Side-chain changes in an antibody Fv against a Treponema VanZ-like protein

The site on this VanZ-like domain-containing protein from Treponema posed a mixed chemical problem. It consisted largely of loops in which prolines and other hydrophobic residues lay among charged side chains and exposed backbone, so a binder had to cover nonpolar surface without leaving polar groups unpaired. None of these antibodies was made or assayed; all structures and outcomes were computed.

Target sequence: MISEKFVTYSMRCMSIGIAVAIFLLSAQSKLPIPPSISFPGLDKLLHACAFSGLAFALSFWFSADAWSAKPLKYAMFVCCIAACYGVSDEIHQIFVPGRDASIYDWFADCTGAVLAVTFRVGLMKFRSR

Starting Fv: VH: QVQLVQSGAEVKKPGASVKVSCKASGYTKINYQINWVRQAPGQGLEWMGWILNLPGRTDYAQKVQGRVTMTADTSTSTAYMDLRSLRSDDTAVYYCARTRSYYGYSIMDVWGQGTTVTVSS VL: DIVMTQTPLSLSVTPGQPASISCKSSQSLLHYGYPGNFYWYLQKPGQPPQLLIYEGIMRFSGVPDRFSGSGSGTDFTLKISRVEAEDVGIYYCMQDEEEPYTFGQGTKVEIK

Here is the predicted structure of the unmutated complex.
């Protein structure tokens, strides 16, 4: 009860925090990634992970009852919000020295969001009766 | 892939100006950053500045601040470097080089062939 | 301005032997604790510079594995395990930690 309200509030705050972190990292000319762990595609993986976190946290802006009743509707809402934020992030990068706008980064963003909402729906199905 | 093709060699008198062009081909992105680097005969490389085509933001090395203007024409994918009040010590090969994102890192990977500018009386 | 100091300025190497070039910066080039603002370029005779190493240690696409970069902070090294005729030219280190971006003086590598 108290834990559920606390989790919801925490996730909503986390969605804002993740969105701000994405903006600040995109404002940097270089990612803070050690070269020793770098591999081809790491940047796409990071996009997917960041947007998975964003979309999962965003999903808590809709109630558990909403998700149980109309999971596809709210999955589409959350993915649309994340996709729009991904477009805004790529536009922001146009103006950052050393960064590129890339449709492939946006595809990774969308993939991450889809994985997150799929996981959210799976969690609701597992817990519901 | 991406190639940078620069304008031809120039011979100028002291006090004149020169405008070097750098045309990019193979770009699939709407934004790009072009650096300008020069190399005096028998000397090392000297960075002059960069231009970011959107919105036309520039940053110039202090040594050439006030004498250089960098511009870009997005419709032709061409960057320009205009150096005014030329002196004999501006004699150099002028390179353009693009900066891009590469696996989340920023690199200057593609260079033009160079434009020789000779300033002599 | 960050001063980049290369040693040696000239290097004559027997084919197949190793070579080592040092570059020291006047300031730390760490990016979030990583050597991320440091590069090696090769300028072959009559050609523009070409990128060899980025982020201090990462080999750029198409660069042979006989080239390796190492170092951290202010001291960086480029090693060529077996120098070949195509490796002749002038090697430059470069930093982009702060503007103006600066290059080392260059190290001319020749074959004996």
């Amino acid at each position: 009860m108290i834990s559920e309200k606390f989790v919801t509030y925490s996730m909503r705050c986390m969605s804002i925090g993740i969105a701000v972190a994405i903006f600040l990292l995109s404002a940097q000319s270089k990612l803070p990634i050690p070269p020793s762990i770098s591999f081809p595609g790491l940047d796409k993986l990071l996009h997917a992970c960041a947007f998975s976190g964003l979309a999962f946290a965003l999903s808590f802006w809709f109630s558990a009852d909403a998700w149980s009743a109309k999971p596809l509707k709210y999955a589409m809402f959350v993915c649309c919000i994340a996709a729009c934020y991904g477009v805004s992030d790529e536009i922001h990068q146009i103006f950052v020295p050393g960064r590129d706008a890339s449709i492939y980064d946006w595809f990774a963003d969308c993939t991450g969001a889809v994985l997150a909402v799929t996981f959210r729906v799976g969690l609701m199905k597992f817990r519901s009766r | 892939q991406v190639q940078l093709v620069q304008s031809g060699a120039e011979v100028k008198k002291p006090g004149a100006s020169v405008k070097v062009s750098c045309k990019a081909s193979g770009y699939t992105k709407i934004n790009y950053q072009i650096n300008w680097v020069r190399q005096a005969p028998g000397q090392g490389l000297e960075w002059m500045g960069w231009i970011l085509n959107l919105p036309g933001r520039t940053d110039y090395a202090q040594k050439v601040q006030g004498r250089v203007t960098m511009t870009a024409d997005t419709s032709t994918s061409t960057a320009y470097m205009d150096l005014r009040s030329l002196r004999s010590d501006d004699t150099a090969v002028y390179y353009c080089a693009r900066t891009r994102s590469y696996y989340g890192y920023s690199i200057m990977d593609v260079w033009g062939q160079g434009t020789t500018v000779t300033v002599s009386s | 301005d960050i001063v980049m100091t290369q040693t040696p300025l000239s290097l004559s190497v027997t084919p197949g032997q190793p070579a080592s070039i040092s570059c020291k910066s006047s300031q730390s080039l760490l990016h979030y604790g990583y050597p991320g603002n440091f590069y090696w370029y090769l300028q072959k005779p009559g050609q523009p510079p070409q990128l060899l190493i980025y982020e201090g240690i990462m080999r750029f696409s198409g660069v042979p594995d006989r080239f390796s970069g190492s170092g951290s902070g202010t001291d960086f090294t480029l090693k060529i395990s077996r120098v070949e005729a195509e490796d002749v030219g002038i090697y430059y280190c470069m930093q982009d930690e702060e503007e103006p971006y600066t290059f080392g003086q260059g190290t001319k590598v020749e074959i004996k």

Numbering was sequential along each chain. Antibody residues are marked heavy or light, and all others belong to the target. Each design was built on, and compared with, the best so far, called the template.

The first design placed serine at heavy Gly104 in CDR-H3, whose backbone hydrogen-bonded to that of Leu31, and arginine in place of light Tyr32 in CDR-L1, which bonded to Gln28 and lay against Pro32. Predicted binding was weaker. No reliable pose emerged, so the loss could not be traced to either change.

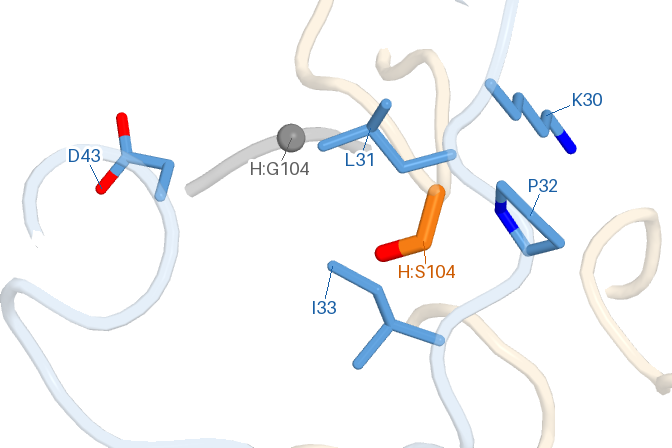
Serine (orange) in place of heavy Gly104 (gray), overlaid on the template's pose near target Leu31 and Asp43 (blue). Here and below, any dashes link polar atoms that lie close in one sampled model; only those that persist from model to model count as bonds in the text.

Histidine was next put in place of heavy Tyr105, a CDR-H3 residue that touched Ser38 and hydrogen-bonded to the Ile33 backbone. Predicted binding was about the same, and the template stood. Histidine bonded to Ser38, while light Tyr34 gained bonds to the Leu31 and Ile33 backbone, perhaps offsetting the lost contacts.

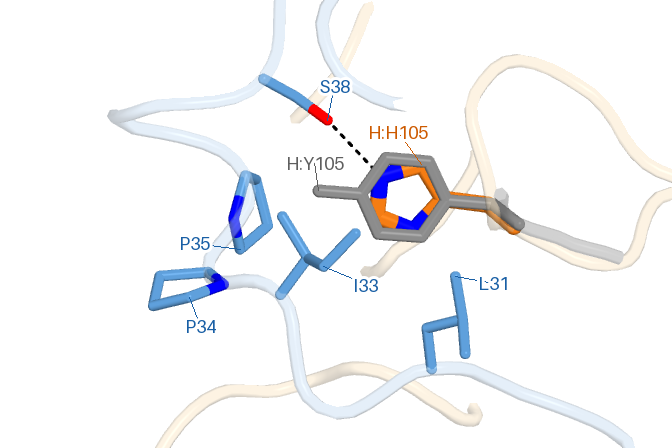
Histidine in place of heavy Tyr105, with target Ile33, Pro35 and Ser38.

Phenylalanine in place of heavy Tyr103 removed the hydroxyl from a CDR-H3 ring resting on Pro40. This made little difference to predicted binding and was not kept. The ring still met Pro40, although light Gly36 lost its bond to Lys30. The hydroxyl appeared dispensable.

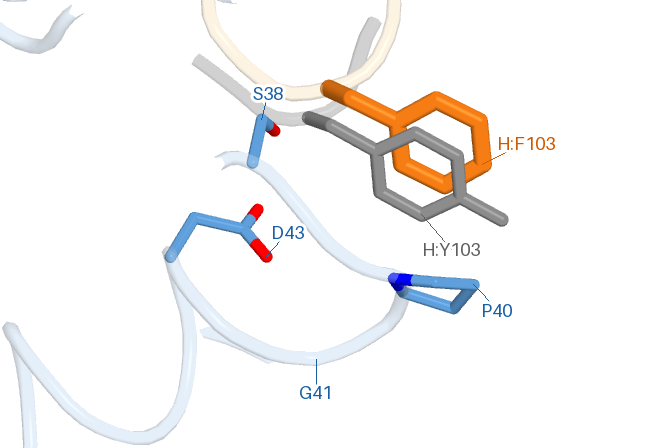
Phenylalanine in place of heavy Tyr103, with target Ser38 and Pro40.

In CDR-H2, valine was tried in place of heavy Arg57, which only grazed Phe95 and Pro97. The design was predicted to bind more weakly. It gave no dependable pose, and the arginine's marginal contacts did not explain the decline.

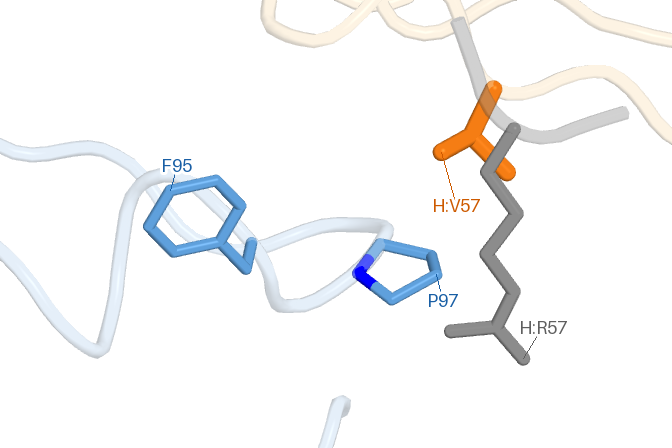
Valine in place of heavy Arg57, with target Phe95 and Pro97.

Glycine in place of heavy Tyr103 took away the ring that lay on Pro40. Predicted binding was much stronger, and this design became the template. The glycine backbone hydrogen-bonded to Ser38, heavy Tyr105 settled against Lys30, and heavy Ser106 bonded to the backbone of target Ser29 and Gly98. Less bulk and more backbone freedom probably let CDR-H3 fit more closely than either aromatic ring had allowed.

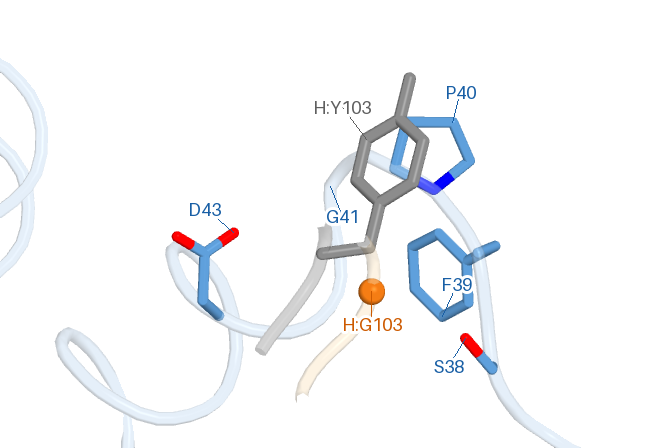
Glycine in place of heavy Tyr103, with target Ser38, Phe39 and Pro40.

The next design carried arginine in place of light Tyr34, which stretched from CDR-L1 across Ile33, Pro34 and Pro35. Much weaker binding was predicted. Arginine shifted toward Pro32 and Ile33 and bonded to the Leu31 backbone, while heavy Tyr105 lost contact with Lys30 and Pro35. A flexible, charged chain was probably a poor substitute for a flat ring against prolines.

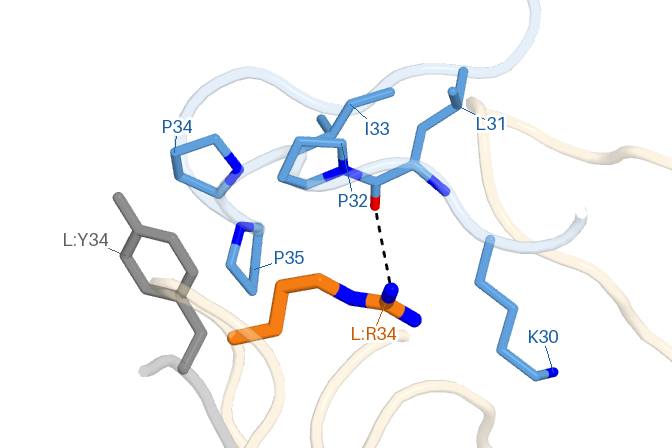
Arginine in place of light Tyr34, with target Leu31 through Pro35.

Serine in place of heavy Lys29, a CDR-H1 residue salt-bridged to Asp100, was combined with lysine in place of light Glu97, a CDR-L3 residue with no lasting target contact. The pair strengthened predicted binding, and both entered the template. Heavy Ser29 bonded to the Ala101 backbone, heavy Asn31 met Asp100, and heavy Ser101 gained bonds to Gly98. Light Lys97 made no stable contact either, so the serine seemed the likelier contributor, but neither change was tried alone.

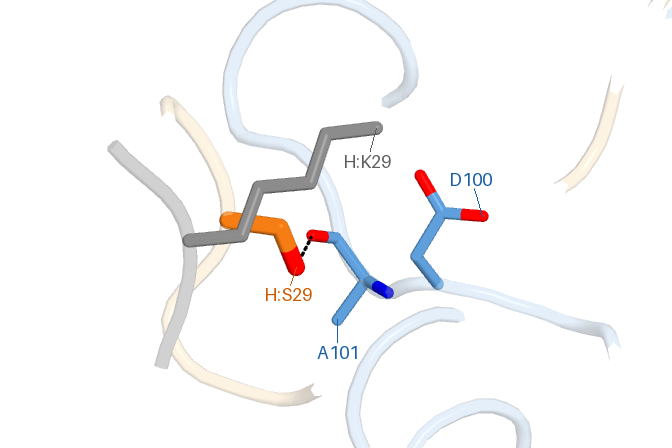
Serine in place of heavy Lys29, with target Asp100 and Ala101.

Valine then went in place of heavy Ser101, which hydrogen-bonded from CDR-H3 to Gly98 and Asp100, and leucine in place of light Tyr34, which covered Ile33 through Pro35. Predicted binding fell sharply. Valine lay against Arg99 and Asp100 and kept the backbone bond to Asp100, but the Gly98 bonds disappeared, and leucine did not reach Pro35. Either the missing hydroxyl or the missing ring could have been responsible.

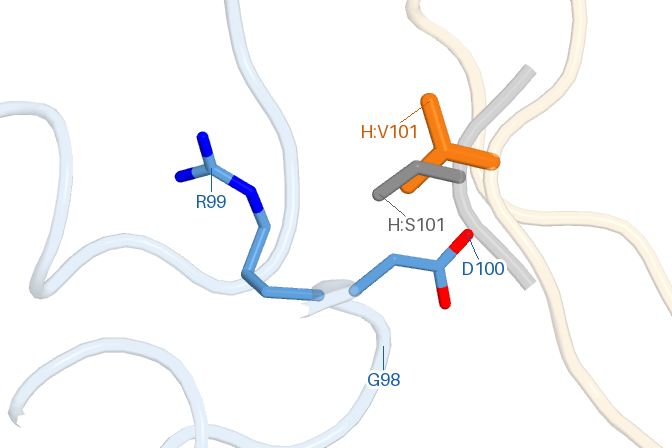
Valine in place of heavy Ser101, with target Gly98, Arg99 and Asp100.

Another design had isoleucine in place of heavy Leu54, a CDR-H2 contact of Ile94, and arginine in place of heavy Tyr105, which now touched Lys30, Ile33, Pro35 and Ser38. Its predicted binding was far weaker. Isoleucine reached both Ile94 and Phe95. Arginine bonded to Ile33 and Ser38 but left Lys30 and Pro35, and heavy Gly103 lost its Ser38 bond. A positive charge near Lys30 may have been unfavorable, though the two changes were not separated.

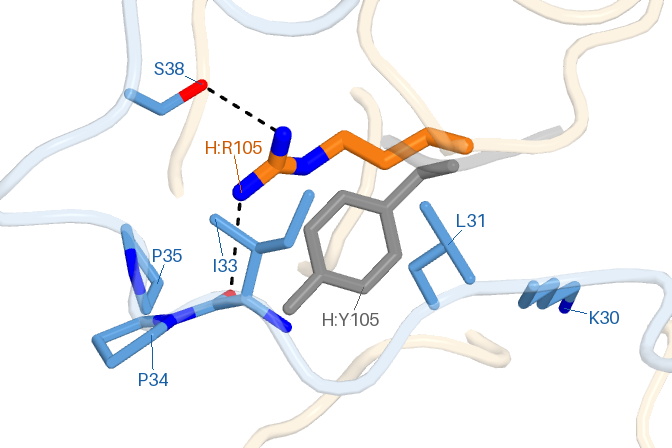
Arginine in place of heavy Tyr105, with target Lys30, Ile33, Pro35 and Ser38.

Tyrosine in place of heavy Gly103, whose backbone bonded to Ser38, was paired with tryptophan in place of heavy Ser106, which touched Lys30 and bonded to target Ser29 and Gly98. The result was a large drop in predicted binding. The rings rested on Pro40 and Lys30, respectively, without those hydrogen bonds. Their combined bulk plausibly unseated CDR-H3.

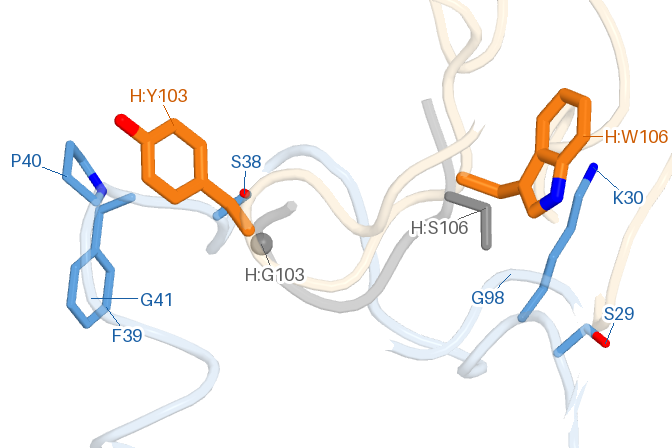
Tyrosine in place of heavy Gly103 and tryptophan in place of heavy Ser106, with target Lys30, Ser38, Pro40 and Gly98.

Tyrosine was also tried in place of heavy Ser29, the partner of the Ala101 backbone. Binding was predicted to be much weaker. The ring leaned on Asp100, the Ala101 bond vanished, and heavy Asn31 lost its Asp100 contact. Taken with the earlier lysine, this suggested that the position suited a small polar residue better than a large one.

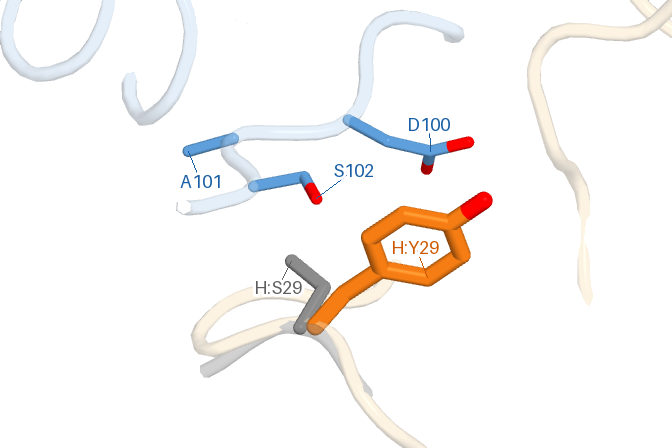
Tyrosine in place of heavy Ser29, with target Asp100, Ala101 and Ser102.

Histidine in place of heavy Ser106, which bridged target Ser29 and Gly98, came with tyrosine in place of light His31, a CDR-L1 residue that touched Lys30 and bonded to the Leu31 backbone. Together they greatly weakened predicted binding. The new histidine touched the serine's partners without hydrogen-bonding to them, and the tyrosine bonded to the backbone of Lys30 instead of Leu31. Crowding around Lys30 by either ring was a possible cause.

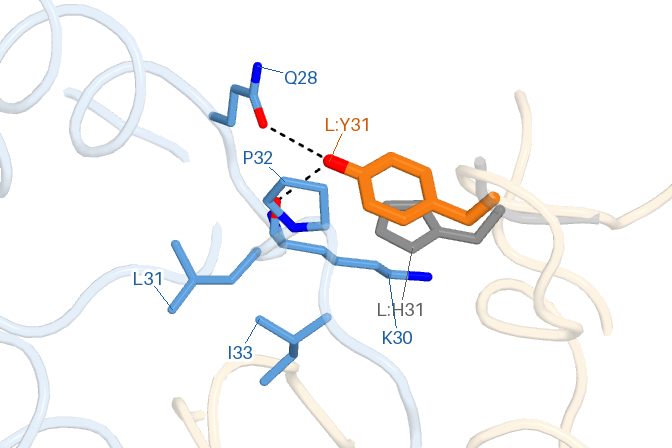
Tyrosine in place of light His31, with target Lys30, Leu31 and Pro32.

Phenylalanine in place of heavy Tyr105 removed the hydroxyl that bonded to the Ile33 backbone, from a ring lying among Lys30, Ile33, Pro35 and Ser38. Predicted binding was stronger, and the change joined the template. The ring kept all these neighbors, and light Ile57 reached Ser36, although heavy Ser101 lost its side-chain bonds to Gly98 and Asp100. This pocket seemed to reward nonpolar ring contact, which histidine and arginine offered less well, and burying the hydroxyl may have cost more than its bond returned.

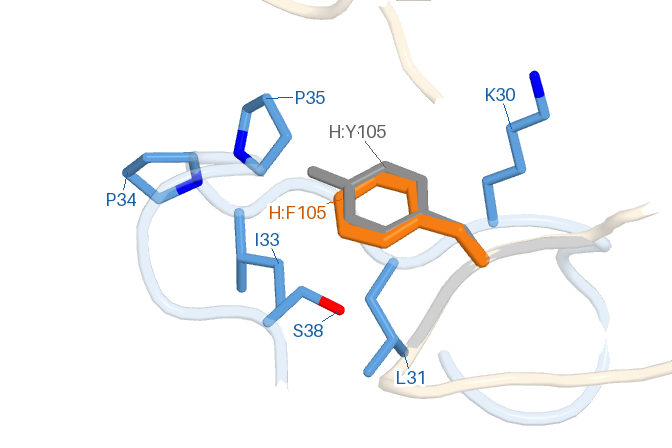
Phenylalanine in place of heavy Tyr105, with target Lys30, Ile33, Pro35 and Ser38.

Histidine was placed at heavy Arg57, at the fringe of Phe95 and Pro97. Predicted binding hardly moved, so arginine stayed. Histidine made no persistent target contact, and heavy Ser101 regained its side-chain bonds to Gly98 and Asp100 without evident benefit. The contacts did not show why histidine was tolerated where valine was not.

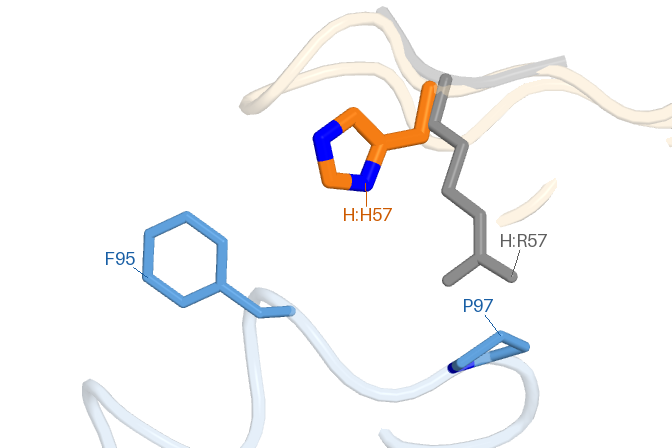
Histidine in place of heavy Arg57, with target Phe95 and Pro97.

Glycine in place of heavy Ser106 deleted the side chain that touched Lys30 and linked the backbone of target Ser29 and Gly98. Predicted binding became far weaker. Glycine only brushed these residues, and bonds from heavy Ser101 to Gly98, light His31 to Leu31 and light Tyr54 to Ser38 were lost. This isolated change implied that small size was not enough and that the serine hydroxyl helped anchor the loop.

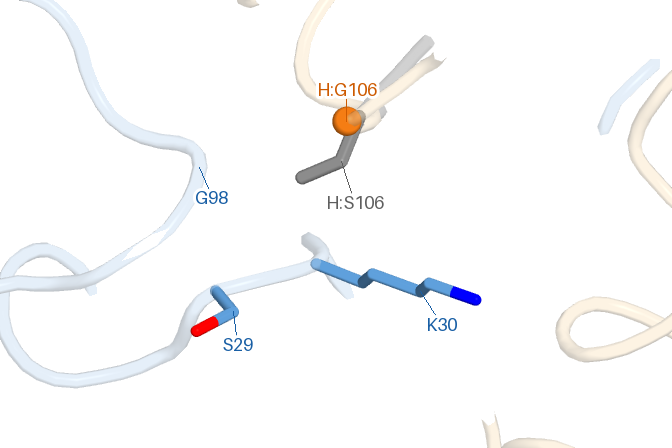
Glycine in place of heavy Ser106, with target Ser29, Lys30 and Gly98.

The best design overall carried heavy Ser29, heavy Gly103, heavy Phe105 and light Lys97. Its predicted binding was much stronger than that of the starting Fv, and its interface was modelled with moderate confidence.

Final Fv: VH: QVQLVQSGAEVKKPGASVKVSCKASGYTSINYQINWVRQAPGQGLEWMGWILNLPGRTDYAQKVQGRVTMTADTSTSTAYMDLRSLRSDDTAVYYCARTRSYGGFSIMDVWGQGTTVTVSS VL: DIVMTQTPLSLSVTPGQPASISCKSSQSLLHYGYPGNFYWYLQKPGQPPQLLIYEGIMRFSGVPDRFSGSGSGTDFTLKISRVEAEDVGIYYCMQDKEEPYTFGQGTKVEIK

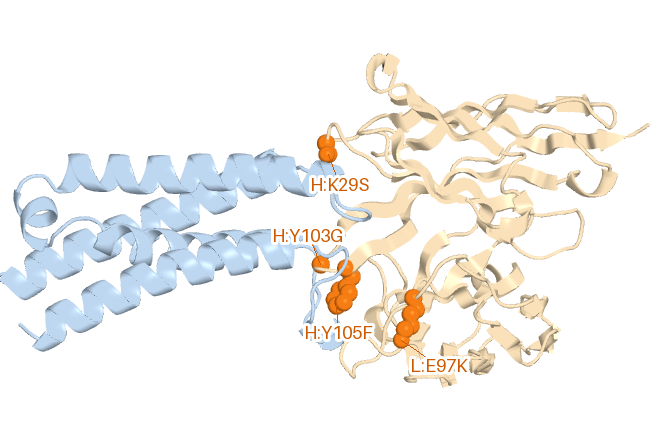
The final complex, with the target pale blue, the Fv pale orange and the changed side chains as orange spheres.

For this target, the predictions favored a close-fitting CDR-H3, with heavy Gly103 offering its backbone to Ser38, heavy Phe105 laying a nonpolar ring among Lys30, Ile33 and Pro35, and heavy Ser106 bridging two target loops with a small hydroxyl side chain. They also favored an aromatic residue at light position 34 against Ile33 through Pro35, and a small polar one at heavy position 29 beside Ala101. Other modelled contacts were never varied: light Glu55 and light Asp96 formed salt bridges with Lys30, while heavy Ile30, heavy Trp50, heavy Leu52 and heavy Pro55 covered Ile94, Phe95 and Pro97.

The predictions argued against large rings at heavy positions 29 and 103, glycine at heavy 106, valine at heavy 57 and arginine at light 34. Arginine at heavy 105 and bulky residues at heavy 106 also appeared unfavorable, though only in paired changes. Overall, they favored side chains that fitted the available space and left the target backbone within reach over added bulk or charge at the interface.